Biochemist: The target is a glutamate synthase central-N domain-containing protein from Rhabditida, possibly just one domain of it: MMLSYLQVLKRTTYKGWRTKVIDIVYPTQHDSKGLVPALDRICSEACAAALDGYQVIVLSDRRVCRQLVAISPLLALGAVHQCLLKQQLRMKVAFSMIIYG

The starting nanobody, numbered sequentially along its chain, is: QVQLAESGGGLVQPGGSLRLSCSASGGFFVVLTWGWYRQAPGKQRELVASIRIGKNGKTNYADSVKGRFTISRDNVEKRVYLEMNNLKPEDTAVYYCNAEIDSDDYWGQGTQVTVSS

Modelled complex:
């Protein structure tokens, strides 16, 4: 029930409102060496989304499993926030979080 | 420090093709816009092509290269490419890659492209 609600929100293009889901996970086997590349990917996806006309960015750890570890939601949010500020894109998007772990 | 490295230049006959590549390394950053510029001896540096990040990435081309050159990017590898077809002697120049990162511009050392019989 709750998941289908989110799936409808994720796919809506109602009146030009577009939502981009960014997964805040990376492969478990990358250990501590995987964190910085994952933050780089997440920030790249956020910058692209802002310029592509998305209005909402959702940071999601829903895909956490044995093979995928989550980045701290606070760290991911902070990194994306700072990246968008440096690129002068922060004002184009709103954030939301989907945290399962 | 961010560093850019170009490759793929060389000597080619008129009508030939070359593919330029440039990569960015040296830290945590996002390249918003990649550009290729060129400068022939005694001339000003000019924009050849540029490409913005995103699915709907906006590309721009100099009129002199439209239809012959194609710019593309790989965000995972932090690379930009310039596919150069139907080359003409007028395309002879040093080609420089440019990367816009955090409102600053970074430049490569340049790679020579020579189109001659």
């Amino acid at each position: 029930m709750m998941l289908s609600y989110l799936q409808v929100l994720k796919r809506t293009t109602y009146k030009g409102w577009r939502t981009k889901v960014i997964d805040i996970v990376y492969p478990t086997q990358h250990d501590s060496k995987g964190l910085v590349p994952a933050l780089d990917r997440i920030c790249s996806e956020a910058c692209a989304a802002a310029l592509d006309g998305y209005q909402v960015i959702v940071l999601s750890d829903r895909r956490v499993c044995r093979q995928l570890v989550a980045i701290s939601p606070l760290l991911a949010l902070g990194a994306v926030h700072q990246c968008l500020l440096k690129q002068q894109l922060r004002m184009k998007v709103a954030f939301s979080m989907i945290i399962y772990g | 420090q961010v560093q850019l490295a170009e490759s793929g230049g060389g000597l080619v006959q008129p009508g030939g093709s070359l593919r330029l590549s440039c990569s960015a390394s040296g830290g945590f950053f996002v390249v918003l816009t990649w550009g290729w510029y060129r400068q022939a001896p005694g001339k000003q540096r000019e924009l050849v092509a540029s490409i913005r990040i995103g699915k709907n990435g906006k590309t721009n081309y100099a009129d002199s290269v439209k239809g012959r050159f194609t710019i593309s990017r790989d965000n995972v590898e932090k690379r930009v490419y310039l596919e150069m077809n139907n080359l003409k002697p007028e395309d002879t120049a040093v080609y420089y890659c440019n990367a816009e990162i955090d409102s600053d511009d970074y430049w490569g050392q340049g790679t020579q492209v020579t189109v001659s019989s």

Structural biologist: The structures and binding outcomes here are computed predictions, not measurements.

Biochemist: Does changing the binder's phenylalanine 28 to tyrosine make binding stronger or weaker?

Structural biologist: Neither; predicted binding is about equal. This CDR1 ring still rests against target Leu39 and Asp40, trading contact with Cys43 for a hydrogen bond to the Leu39 backbone. The starting design remains the parent sequence.

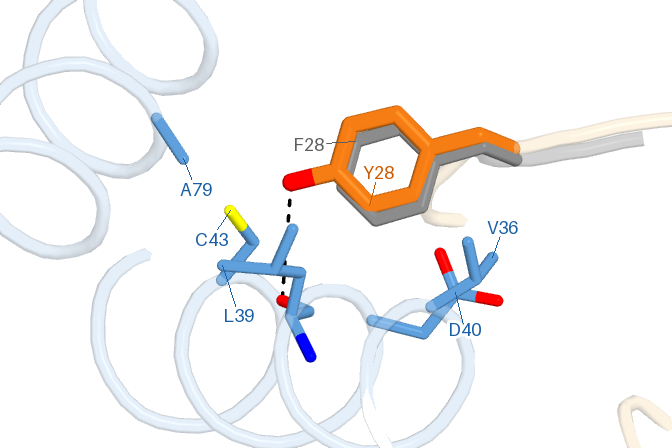
Phenylalanine 28 (gray) to tyrosine (orange), with target Leu39, Asp40 and Cys43 in blue. Each close-up shows one of several predicted models, with close polar atoms joined by dashes; a bond that most other predictions lack is treated as absent in the text.

Biochemist: Is isoleucine 53 to tyrosine an improvement?

Structural biologist: No, it's a large predicted step backward. In CDR2, Ile53 sits against the target's small helical residues Ser44 and Ala48. Tyrosine gives no reliable pose, perhaps because the ring lacks room.

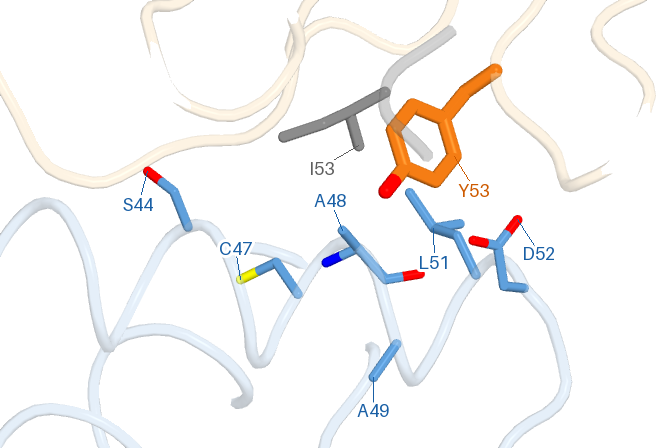
Isoleucine 53 to tyrosine, with target Ser44, Ala48 and Leu51.

Biochemist: Is isoleucine 53 to phenylalanine neutral?

Structural biologist: No, it's predicted to be very detrimental. The binder again can't be placed confidently, suggesting that the trouble is aromatic bulk rather than tyrosine's hydroxyl.

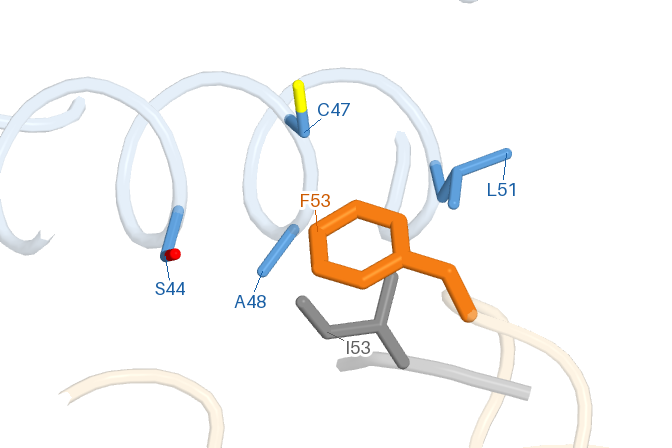
Isoleucine 53 to phenylalanine, with target Ser44, Cys47 and Ala48.

Biochemist: Any penalty from arginine 52 to serine, asparagine 56 to tyrosine and serine 103 to aspartate?

Structural biologist: Yes, a heavy predicted penalty, with no dependable pose. In the parent sequence, CDR2's Arg52 forms a salt bridge with target Asp52, Asn56's backbone bonds to that same residue, and CDR3's Ser103 grazes target Lys86 and Gln88. Losing the bridge may matter, but no change is isolated.

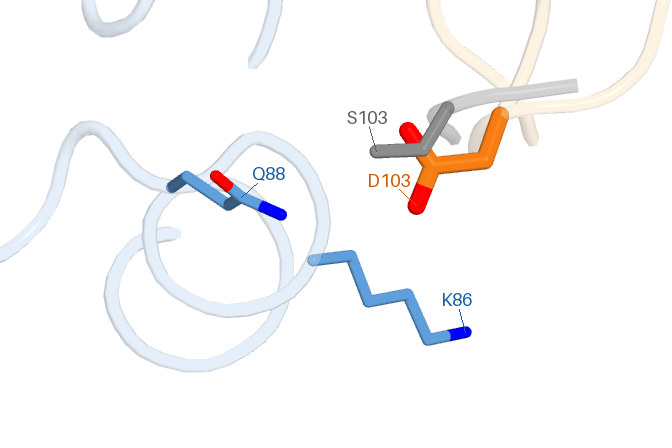
Serine 103 to aspartate, with target Lys86 and Gln88.

Biochemist: Stronger or weaker with valine 30 to isoleucine, arginine 52 to serine and serine 103 to aspartate?

Structural biologist: Much weaker in the prediction, and the pose is uncertain. CDR1's Val30 normally nestles among target Cys43, Ser44, Cys47 and Cys83. The other two changes recur from the previous variant, which casts suspicion on them.

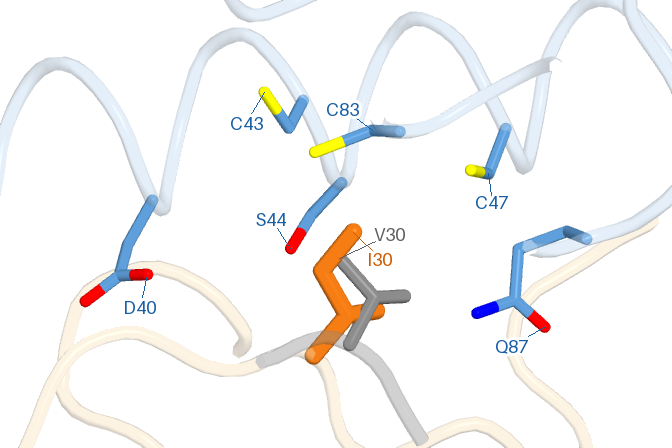
Valine 30 to isoleucine, with target Cys43, Cys47 and Cys83.

Biochemist: Is valine 30 to isoleucine alone an improvement?

Structural biologist: No, it's predicted to be on par, so valine stays. Isoleucine keeps the packing and the backbone hydrogen bond to target Gln87, and binder Asp102 adds another to Gln87. That points to position 52, 103 or both for the previous loss.

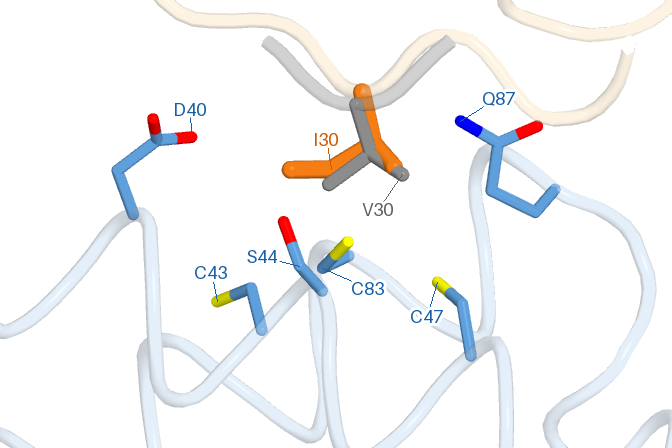
Valine 30 to isoleucine, with target Ser44, Cys83 and Gln87.

Biochemist: Is combining valine 30 to leucine, leucine 32 to serine and asparagine 56 to tyrosine neutral?

Structural biologist: No, modelled binding is far worse, with no trustworthy pose. Serine would shorten the CDR1 side chain that meets target Leu51, though any of the three could be responsible.

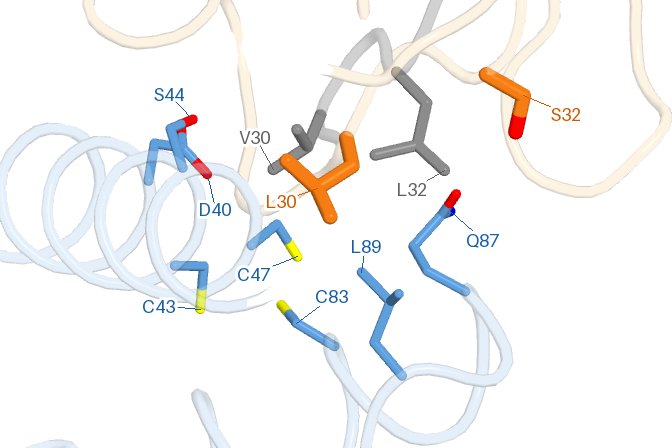
Valine 30 to leucine and leucine 32 to serine, with target Cys47, Gln87 and Leu89.

Biochemist: Any penalty from valine 30 to leucine with serine 103 to threonine?

Structural biologist: Yes, a large predicted one, and no convincing pose. Leucine branches farther from the backbone than valine or isoleucine and may fit the target's cysteine patch poorly, but threonine could contribute.

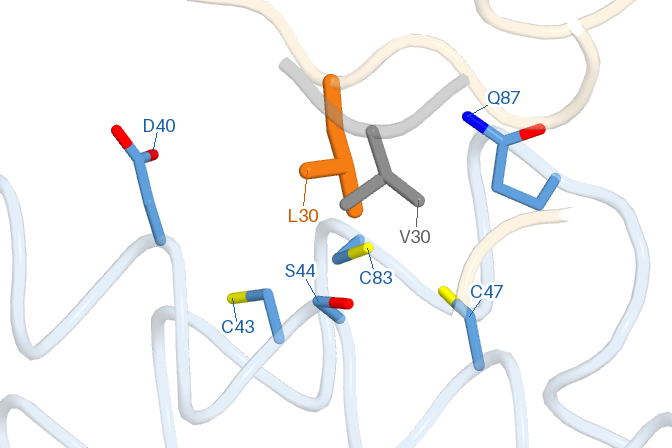
Valine 30 to leucine, with target Cys43, Cys47 and Cys83.

Biochemist: Stronger or weaker with lysine 55 to aspartate, glutamate 100 to glycine and aspartate 104 to glutamate?

Structural biologist: Stronger, by prediction, and this becomes the parent sequence. CDR2's position 55 sheds a like-charge pairing with target Lys20 but acquires one with Asp52, keeping its backbone bond there. Positions 100 and 104 in CDR3 make no steady contact before or after. Binder Leu32, Asp102 and Ser103 gain contacts with target Leu89, Gln87 and Gln88, respectively. No single change can take the credit.

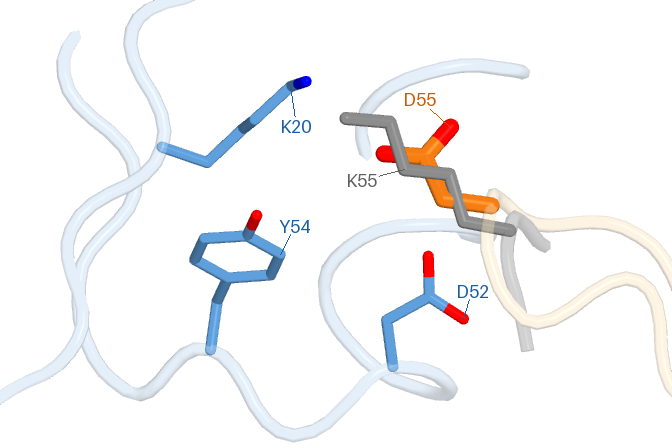
Lysine 55 to aspartate, with target Lys20, Asp52 and Tyr54.

Biochemist: Does aspartate 55 to glutamate improve on that?

Structural biologist: No, expected binding is similar, so aspartate stays. The backbone bond to target Asp52 and the like-charge pairing both persist, so the extra length seems unimportant.

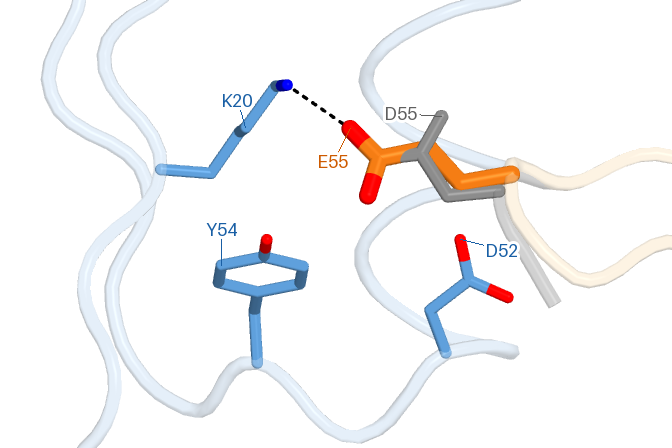
Aspartate 55 to glutamate, with target Lys20 and Asp52.

Biochemist: Is aspartate 102 to histidine with serine 103 to tyrosine neutral?

Structural biologist: No, it's predicted to be detrimental. Histidine still leans on target Lys86 but loses the side-chain hydrogen bond to Gln87, while tyrosine replaces a hydrogen bond to Gln88 with packing. Binder Leu32 also leaves target Leu89. Small polar groups may suit these glutamines better.

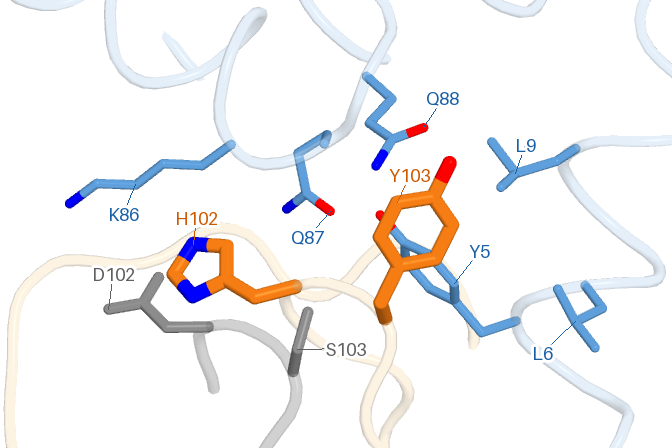
Aspartate 102 to histidine and serine 103 to tyrosine, with target Lys86, Gln87 and Gln88.

Biochemist: Any penalty from leucine 32 to phenylalanine?

Structural biologist: Yes, a severe computed penalty. The ring meets the same target residues, Cys47, Leu51, Gln87 and Leu89, but may push its neighbors away. Binder Val30 loses its bond to Gln87 and Arg52 its hold on Leu51, although binder Val76 now reaches target Arg41.

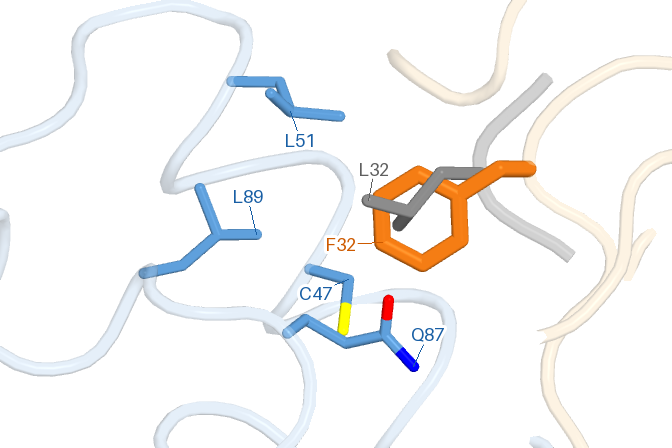
Leucine 32 to phenylalanine, with target Cys47, Leu51, Gln87 and Leu89.

Biochemist: Stronger or weaker with phenylalanine 28 to glycine, phenylalanine 29 to tyrosine and isoleucine 53 to glutamate?

Structural biologist: Far weaker, as modelled. Position 28 stops packing against target Leu39, Asp40 and Cys43, and position 53 against Ser44 and Ala48. Instead, the Gly28 and Tyr29 backbones bond to Asp40, and Glu53 to Ser44. Binder Val30 also loses target Cys47. The new hydrogen bonds apparently don't compensate.

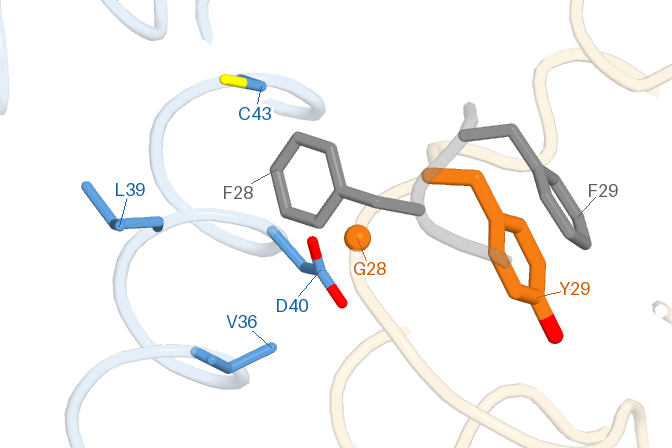
Phenylalanine 28 to glycine and phenylalanine 29 to tyrosine, with target Leu39, Asp40 and Cys43.

Biochemist: Is phenylalanine 29 to serine an improvement?

Structural biologist: Yes, a predicted improvement, and the new parent sequence. Phenylalanine only brushes target Asp40, whereas serine sits against it and forms a hydrogen bond, plausibly suiting the carboxylate better. The pose shifts: binder Ile53 reaches target Cys47 and Ser103 bonds to the target's Lys86 backbone, while binder Phe28 gives up its packing.

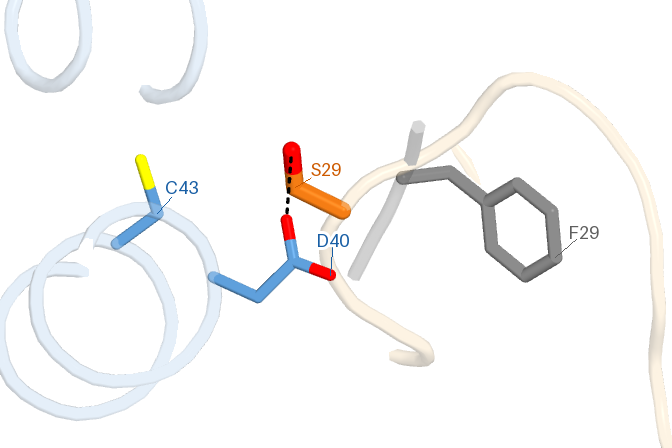
Phenylalanine 29 to serine near target Asp40 and Cys43, with the old binder laid onto the new pose.

Biochemist: Is arginine 52 to leucine with glycine 100 to histidine neutral?

Structural biologist: No, predicted binding drops sharply. Leucine only skims target Leu51, losing arginine's bond to that backbone and its salt bridge with target Asp52. Position 100 loses just a faint contact with target Tyr5, so removing arginine is the likelier cause.

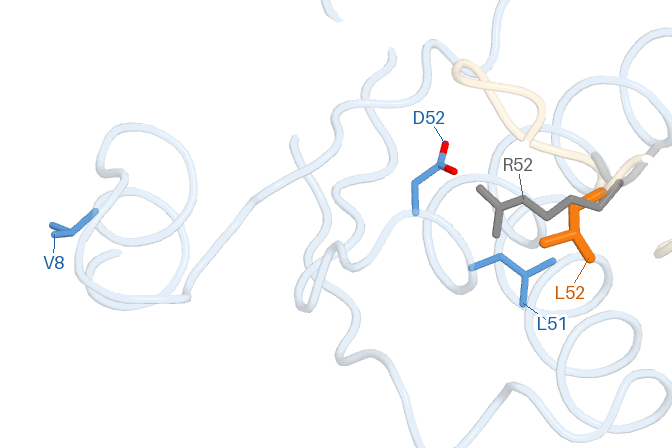
Arginine 52 to leucine, with target Val8, Leu51 and Asp52.

Biochemist: Any penalty from isoleucine 101 to leucine?

Structural biologist: Yes, a large one in the prediction. The pose shifts, separating binder Ser29 from target Asp40 and binder Ile53 from target Cys47. This CDR3 residue hardly meets the target in either form, so its own contacts don't explain why.

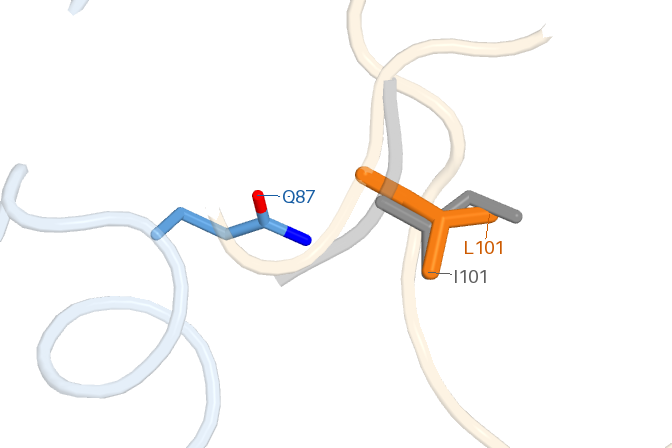
Isoleucine 101 to leucine, with target Gln87.

Biochemist: Stronger or weaker with arginine 52 to glycine, isoleucine 53 to methionine and glycine 100 to alanine?

Structural biologist: Predicted to be much weaker. Glycine forfeits arginine's contacts, methionine moves from target Ser44 toward Leu51, and alanine makes no steady contact. In the shifted pose, binder Asn56 engages target Asp52, but Val30 loses its bond to target Gln87. The missing arginine is again a suspect.

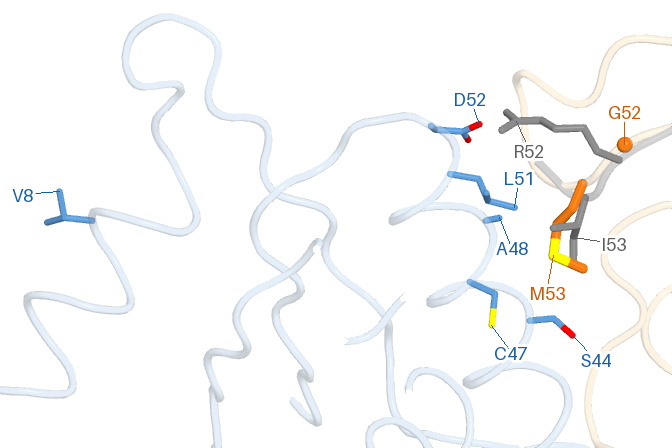
Arginine 52 to glycine and isoleucine 53 to methionine, with target Ala48, Leu51 and Asp52.

Biochemist: Is serine 29 to arginine with aspartate 105 to methionine an improvement?

Structural biologist: Yes, predicted binding improves, and both enter the parent sequence. Arginine replaces serine's hydrogen bond to target Asp40 with a salt bridge and lies along Leu39 and Cys43. In CDR3, methionine settles against target Tyr5, which aspartate only grazes. Either or both could supply the gain.

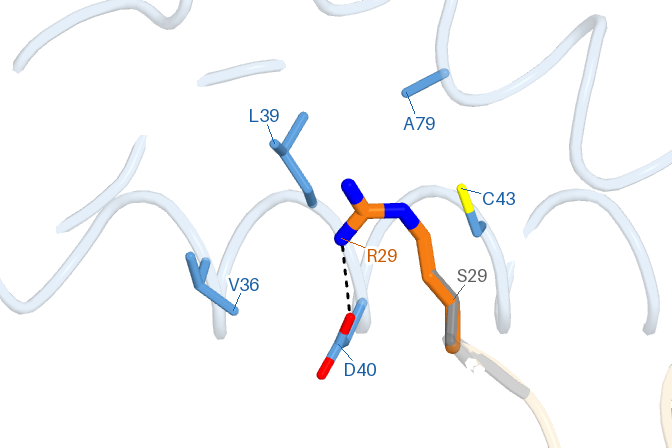
Serine 29 to arginine, with target Leu39, Asp40 and Cys43.

Biochemist: Is combining valine 30 to asparagine, leucine 32 to tyrosine and lysine 58 to arginine neutral?

Structural biologist: No, it's modelled as highly detrimental, with a different pose. Asn30 leaves the cysteine patch, and Tyr32 relocates to target Pro37, Asp40, Arg41 and Ser44. CDR2's position 58 loses its light touch on target Arg11 and Thr13. Polarity at 30 and bulk at 32 may both disrupt the fit.

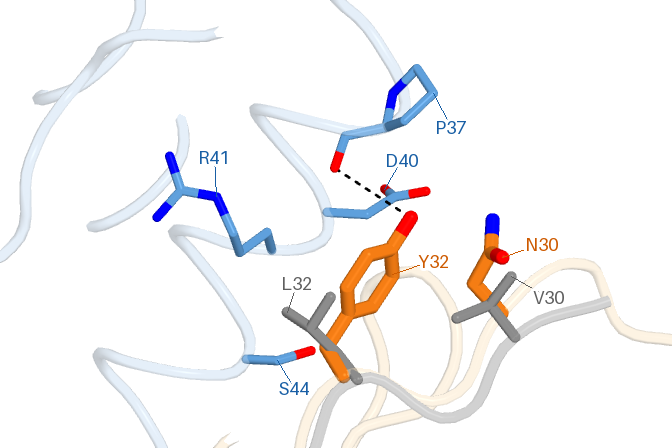
Valine 30 to asparagine and leucine 32 to tyrosine near target Pro37, Asp40, Arg41 and Ser44, with the old binder laid onto the new pose.

Biochemist: Which design is best overall?

Structural biologist: The one carrying Arg29, Asp55, Gly100, Glu104 and Met105, predicted to bind far better than the start, with a confidently modelled interface: QVQLAESGGGLVQPGGSLRLSCSASGGFRVVLTWGWYRQAPGKQRELVASIRIGDNGKTNYADSVKGRFTISRDNVEKRVYLEMNNLKPEDTAVYYCNAGIDSEMYWGQGTQVTVSS

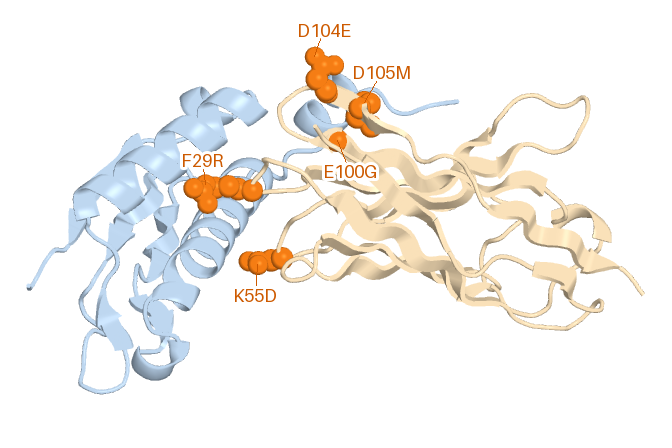
The final complex, with the target pale blue, the binder pale orange and side chains differing from the start as orange spheres.

Biochemist: What does this target want from a binder?

Structural biologist: The predictions favor aliphatic side chains against its helices: valine or isoleucine at 30 on the cysteine patch, leucine at 32 beside target Leu51, and isoleucine at 53 over target Ser44 and Ala48. Around these, binder Arg29 and framework Lys78 pair with target Asp40, and binder Arg52 with target Asp52. Either acidic residue serves at 55. In CDR3, they favor small polar Asp102 and Ser103 against target Lys86 through Gln88, methionine at 105 against target Tyr5, and isoleucine over leucine at 101. They disfavor aromatic rings at 32 and 53, and every variant lacking Arg52 fares far worse, although that loss always comes with other changes.